# Refining a minibinder against a Cellvibrionales FMN-binding protein

The surface covered on this FMN-binding protein from Cellvibrionales centres on a loop of arginines, glycines and phenylalanines. Neighbouring strands add a tryptophan and a mixture of charged and nonpolar side chains. An 83-residue minibinder lays its first two helices across this patch.

Target sequence: MVQSFGEQPPKPTMLWLNGEQREQASKILDRRFGGFRVRYWQQDDRTAWVMDEIGKELPITIGIVVADTGIEKVEILEYRESRGGEVKYPFFTSQFSGARLDEEKSSQKLDTDIDGISGATLSVRAVKKVATLALFFHHQISQPKSDDAQTAQTGH

Starting binder: NLIKDFSNYAPDLLEWVKEDKDENYTAFNLKQGIEGTKDFKEAVKEELKKMSKKEREKVEKGIKDFLKILKELLPEYEKKIAQ

Structure prediction before any mutation:
């Protein structure tokens, strides 16, 4: 968690999700998203997200840094399977730099084509979905919704 | 209102678990539900103090019952995602 910002990160903040946000998250993930909140870290115009997503059978722990200009960094924090670990390498992860939501596709896809990895299709899909989701969540922080549930702090 | 959102979220999650055929994501969603509900409980602690005793106890019972249900369900699915 702390490595996303290099130094000692600020305290994490909670993004609390309403029903519409959970529905959009489900569309992005192409599965039911069961979270009521997501943790993130924020510094200046950047947010950092750490989310698990199942690749083939086991969760991949994925870190995403998003700026207002788009994705800044993708990092695989933990990979738990014997195959598909190539998603950790810069030839794949660097492709996400500058990617934004493709608003012409209902903000369910990246605006950048990401070249896949032969033999790692499920892991590639998982990373792409999480990156798209981090962009979506980043946008939710900058746009207040009814009920103001999205930026409640955990600490005090 | 966060408490209102939770009152919609909790039954939705249980419905998804009952209908979901993909047991890998079922365990994942149950874990997210447990951890998110614990964070929710802490996040609303001060708001609950401002409610009437009757309303506070209803919300607290709802949280407790929901967590109990999720914790009873999770073991059947957990070994599919833990390894």
């Amino acid at each position: 968690m702390v490595q996303s910002f290099g130094e000692q990160p600020p305290k994490p903040t909670m993004l609390w999700l309403n029903g519409e946000q959970r529905e959009q998250a489900s569309k992005i993930l192409d599965r039911r998203f069961g979270g009521f909140r997501v943790r993130y870290w924020q510094q200046d115009d950047r947010t950092a997200w750490v989310m698990d997503e199942i690749g083939k059978e086991l969760p991949i722990t994925i870190g995403i840094v998003v700026a207002d200009t788009g994705i800044e960094k993708v990092e695989i924090l933990e990979y738990r399977e014997s195959r598909g670990g190539e998603v950790k390498y810069p030839f794949f992860t660097s492709q996400f730099s500058g990617a934004r939501l493709d608003e012409e596709k209902s903000s369910q896809k990246l605006d950048t084509d990401i070249d896949g990895i032969s033999g790692a299709t499920l892991s590639v899909r998982a990373v792409k979905k999480v990156a798209t989701l981090a962009l979506f969540f980043h946008h939710q922080i900058s746009q207040p919704k009814s009920d103001d549930a999205q930026t409640a702090q955990t600490g005090h | 209102n966060l408490i209102k959102d939770f009152s919609n979220y909790a039954p939705d999650l249980l419905e998804w678990v009952k209908e979901d055929k993909d047991e890998n994501y079922t365990a994942f969603n149950l874990k997210q539900g447990i951890e998110g509900t614990k964070d929710f409980k802490e996040a609303v602690k001060e708001e609950l103090k401002k409610m009437s005793k009757k309303e506070r106890e209803k919300v607290e019972k709802g949280i407790k019952d929901f967590l109990k249900i999720l914790k009873e369900l999770l073991p059947e699915y957990e070994k599919k995602i833990a390894q």

Every structure and every change in binding described here comes from computation, not measurement. Each candidate is made from the working design, the best binder so far, and all substitutions are in the binder.

## 1. F6L, F28W and A43G

On helix 1, F6 touches target F36. On helix 2, F28 rests against target D52, E53 and P59, and A43 against target W16. Benchmarked against the working design, this candidate ranks far lower for predicted binding. No reliable bound arrangement emerges, so contacts cannot explain the result. Lost aromatic packing, crowding and a helix loosened by glycine are all possibilities.

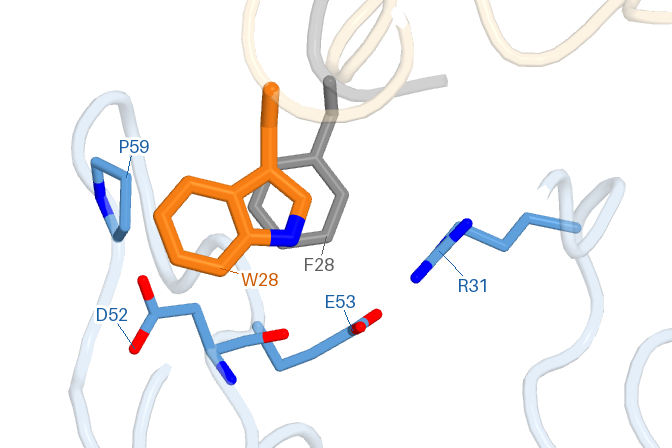
F28W overlaid on the earlier pose near target D52, E53 and P59, with the old side chain gray, the new one orange and target residues blue. Each close-up shows one of several predicted models, with close polar atoms joined by dashes; the discussion ignores those that don't recur across predictions.

## 2. Y25W

Y25, on helix 2, lies against target R31 and I54. Carrying Y25W, the binder probably binds about as well as before. The larger ring also reaches target E53, but binder F28 loses target P59 and binder Q32 loses target G35. These changes may cancel, and tyrosine stays.

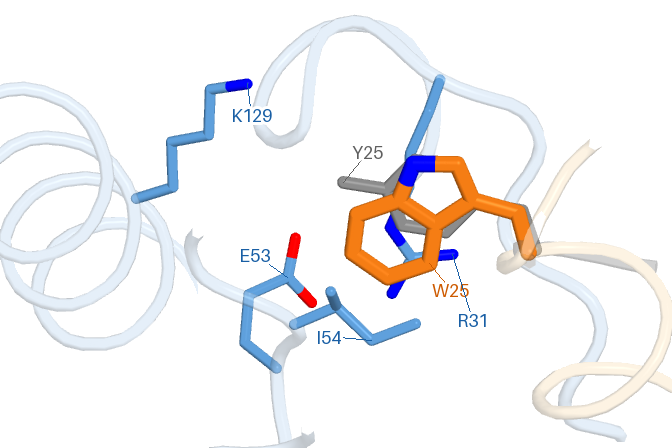
Y25W beside target R31, E53 and I54.

## 3. D39K

D39, on helix 2, touches target M14 and forms salt bridges with target R37 and R39. With D39K, the modelled interaction is undermined. Lysine meets target M14 and W16 but makes neither bridge, and its positive charge probably suits the arginines poorly.

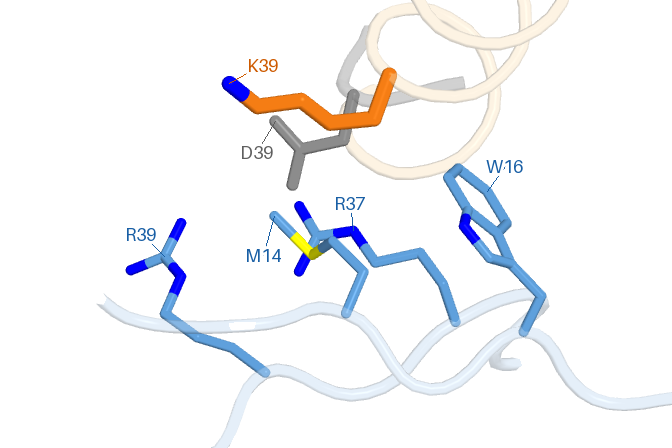
D39K among target M14, W16, R37 and R39.

## 4. D39N

The same salt-bridging aspartate now becomes a neutral amide of similar size. Adding D39N should make binding weaker. Asparagine touches target W16 and hydrogen-bonds to target R37, which apparently does not make up for the lost charge pairing. Aspartate stays.

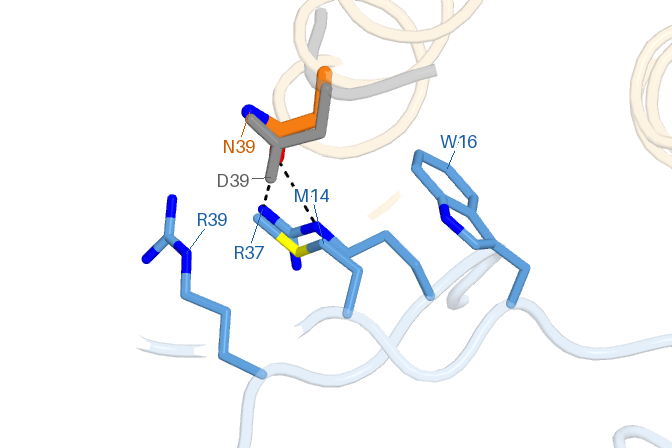
D39N with target M14, W16, R37 and R39.

## 5. Q83F

Q83, the binder's last residue, has no lasting contact with the target. The model suggests that Q83F leaves affinity about where it was. Phenylalanine finds no partner either, presumably being too far away, and is not kept.

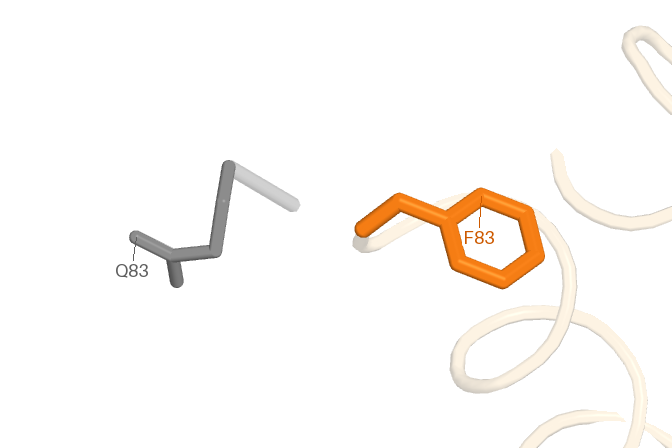
Q83F, with the old binder overlaid on the new pose and no target residue close enough to draw.

## 6. Q32N, D39E and Q83A

Q32, on helix 2, covers target G34 and G35, while D39 pairs with target R37 and R39 and Q83 is free. Set against the working design, this candidate shows inferior predicted binding.

Binder E39 preserves both salt bridges. Binder N32 gives up target G34 and hydrogen-bonds to target R37, while binder F28 leaves target D52. Poorer packing or glutamate's extra length could be responsible, but the effects cannot be separated.

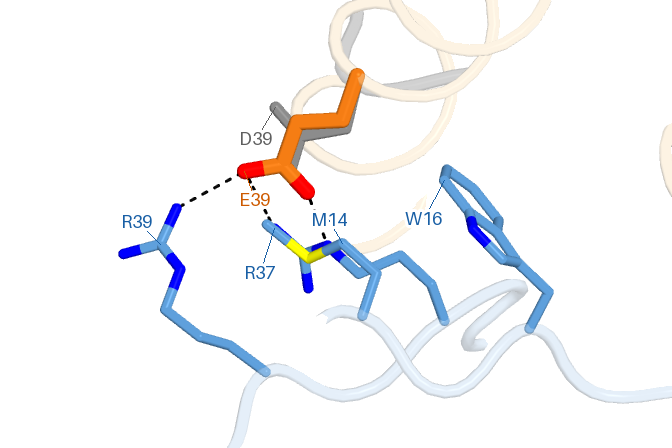
D39E near target M14, R37 and R39.

## 7. F28V

The ring of binder F28 spans target D52, E53 and P59. The F28V candidate ranks about level with the working design for computed binding. Valine touches target I54 instead, and binder N29 gains a hydrogen bond to target R31, perhaps compensating. The ring appears dispensable, though it is retained.

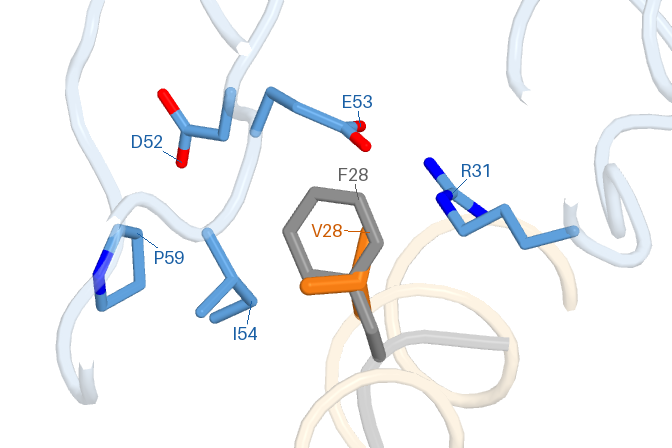
F28V beside target D52, E53, I54 and P59.

## 8. L2W, Y9F and E15K

On helix 1, L2 touches target W16 and F36, and E15 has no regular partner. Y9 nestles against target R22, G34, G35 and F36, hydrogen-bonding to the G34 backbone. With these substitutions, the binder is probably far weaker than the working design.

Binder F9 keeps the packing but lacks the hydroxyl for the hydrogen bond. Binder W2 loses target F36, and binder Q32 loses target G35. The missing bond is a plausible cause, though it is not tested alone.

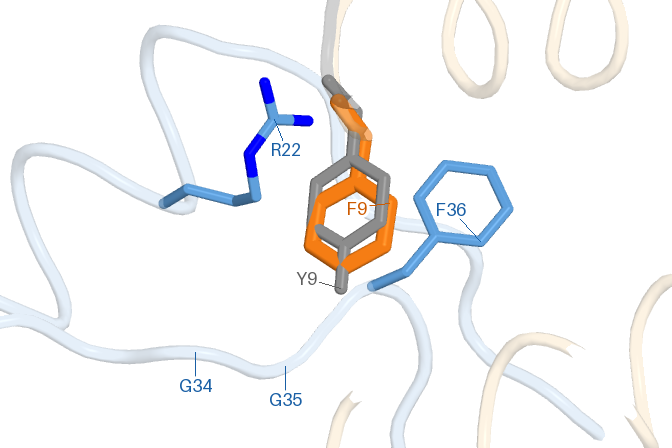
Y9F against target R22, G34, G35 and F36.

## 9. W16L

Binder W16, on helix 1, leans on target R32. Through W16L, the predicted interaction is reinforced, and this candidate becomes the working design.

Leucine maintains that contact. Binder D12 gains a salt bridge to target R22 and a backbone hydrogen bond with target R32, and binder L13 reaches target G34. Binder N29 releases its hold on target R32 and G34. The smaller side chain may let helix 1 settle more favorably against the loop.

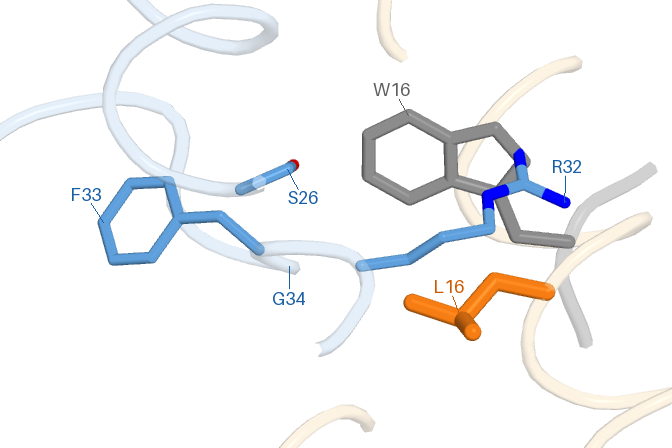
W16L near target R32, F33 and G34.

## 10. E35P, G36R and D39E

On helix 2, E35 grazes target R37, and G36 lies at the fringe of target W16, F36 and R37. D39 touches target M14 and W16 and pairs with target R37. Together, these substitutions should make binding much weaker. The complex is too uncertain to supply contacts. Proline may disrupt the helix, and the new arginine may repel target R37.

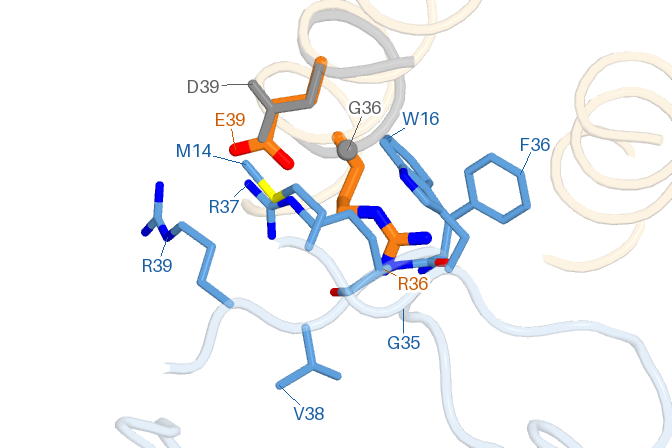
D39E and G36R overlaid on the earlier pose near target W16, F36, R37 and R39.

## 11. D5E

D5, on helix 1, meets target N18 and F36. The model suggests that D5E leaves affinity essentially unchanged. Glutamate has the same charge and partners, so its extra length seems to matter little. The working design keeps aspartate.

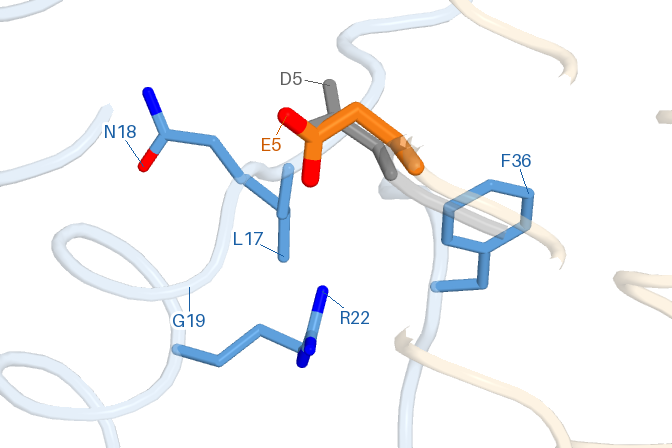
D5E beside target N18 and F36.

## 12. Q32R

Binder Q32 now only brushes target G34 and G35. Compared with the working design, the Q32R candidate has superior computed binding and is carried forward.

Arginine lies along target F33, G34 and G35 and forms a salt bridge with target E53. Its combination of reach and positive charge probably explains the gain. Among other shifts, binder D22 pairs with target R31, while binder D12 loses its hydrogen bond with target R32.

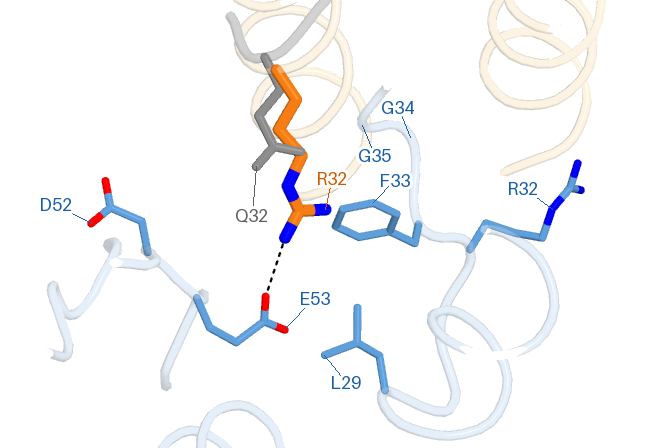
Q32R with target F33, G34, G35 and E53.

## 13. Y9I

Binder Y9 still sits against target R22, G34, G35 and F36, bonded to the G34 backbone. The Y9I candidate ranks far below the working design for predicted binding. Isoleucine loses both glycines and the hydrogen bond. Binder L2 and D5 also leave target F36, and binder D12 parts from target R22, suggesting that tyrosine helps position the helix.

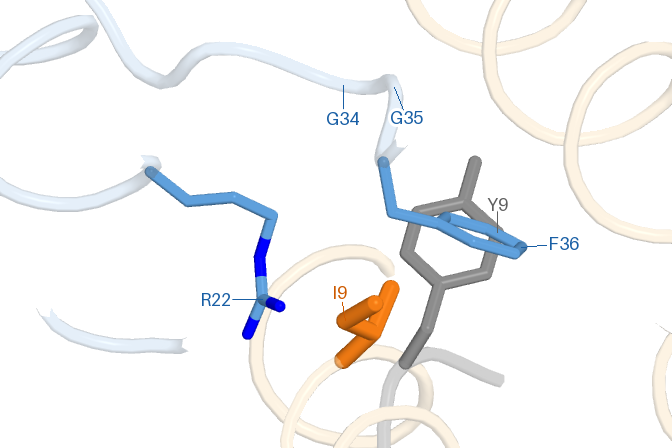
Y9I near target R22, G34, G35 and F36.

## 14. Y9W, L16F and E19D

Along helix 1, Y9 bonds to target G34, L16 touches target R32, and E19 forms a salt bridge with that arginine. This candidate is probably a weaker binder than the working design.

Binder W9 keeps the hydrogen bond to target G34 but not the packing against it. Binder F16 touches target R32 and G34, while the shorter D19 loses its bridge. Added bulk and lost charge pairing could both contribute.

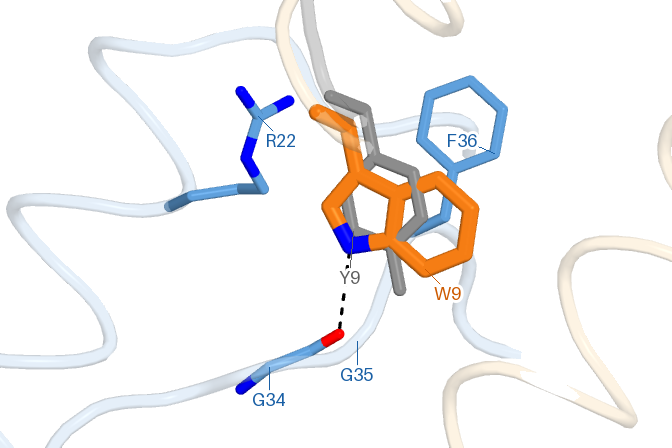
Y9W beside target R22, G34, G35 and F36.

## 15. E35K, G36D and E57K

Binder E35 skims target R37, and G36 has only marginal contact with target W16, F36 and R37. E57, on helix 3, has no steady target partner. With these substitutions, the modelled interaction is strengthened, and all three enter the working design.

Binder D36 fits against target F36 and R37, hydrogen-bonding to the former's backbone and forming a salt bridge with the latter. Neither lysine adds a contact. Elsewhere, binder Y25 trades a hydrogen bond with target E53 for one with the backbone of target R32. The aspartate offers a plausible explanation, but no candidate isolates its contribution.

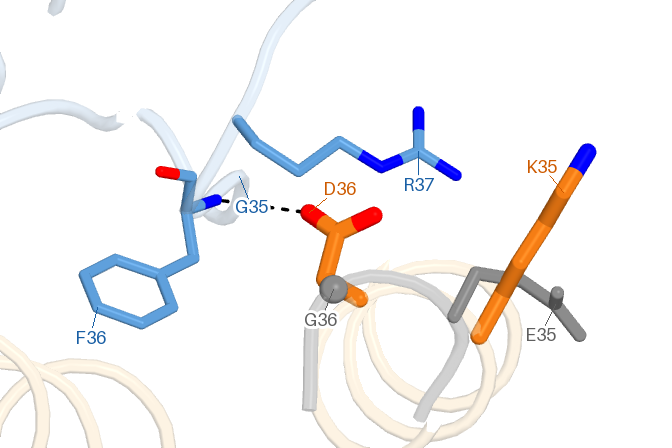
G36D and E35K near target G35, F36 and R37.

## 16. Y9M

Methionine replaces binder Y9, which covers target R22, G34, G35 and F36 and bonds to the G34 backbone. Adding Y9M is expected to make binding far weaker. Like isoleucine, methionine retains only target R22 and F36, and binder L2 and D5 again leave target F36. Binder L13 and F66 reach that ring instead, apparently without making up for tyrosine's hold on the glycines.

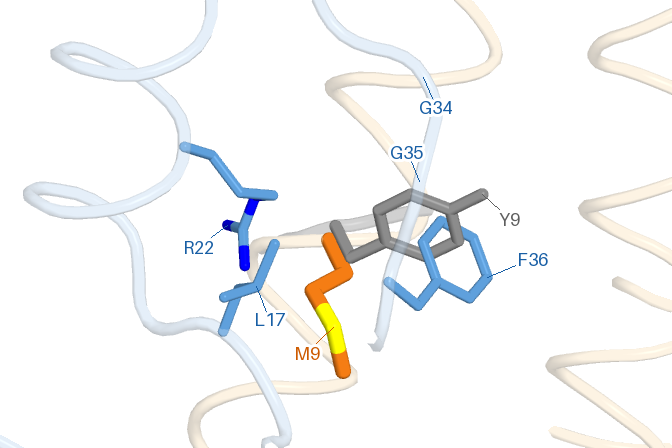
Y9M with target R22, G34, G35 and F36.

## What this target wants from a binder

The best design overall is candidate 15, which carries W16L, Q32R, E35K, G36D and E57K. Its predicted binding is far better than that of the starting binder, and its interface is modelled with confidence.

Final binder: NLIKDFSNYAPDLLELVKEDKDENYTAFNLKRGIKDTKDFKEAVKEELKKMSKKERKKVEKGIKDFLKILKELLPEYEKKIAQ

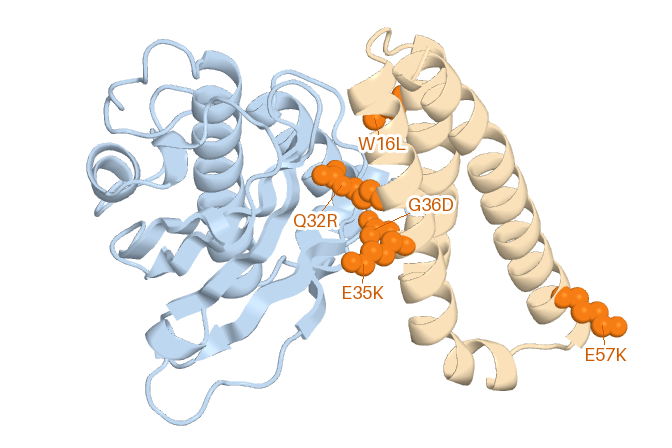
The final complex, with the target pale blue, the binder pale orange and side chains that differ from the start as orange spheres.

On helix 1, the predictions favor tyrosine at position 9, with its ring over the target's glycines and its hydroxyl bonded to their backbone. They prefer leucine to tryptophan at binder position 16. Binder L2, F6, F40 and A43 give target W16 and F36 a nonpolar cover, although none is tested alone.

On helix 2, they favor complementary charges: arginine at 32 for target E53, aspartate at 39 for target R37 and, less certainly, another aspartate at 36. Binder D12, E19, D20 and D22 pair with further target arginines. Binder positions 5, 25, 28 and 83 tolerate the substitutions tried.

The predictions argue against aliphatic side chains at binder position 9 and against neutralizing or reversing the charge at 39. They also disfavor the combination tried at 35, 36 and 39, which puts a proline in helix 2 and an arginine beside target R37.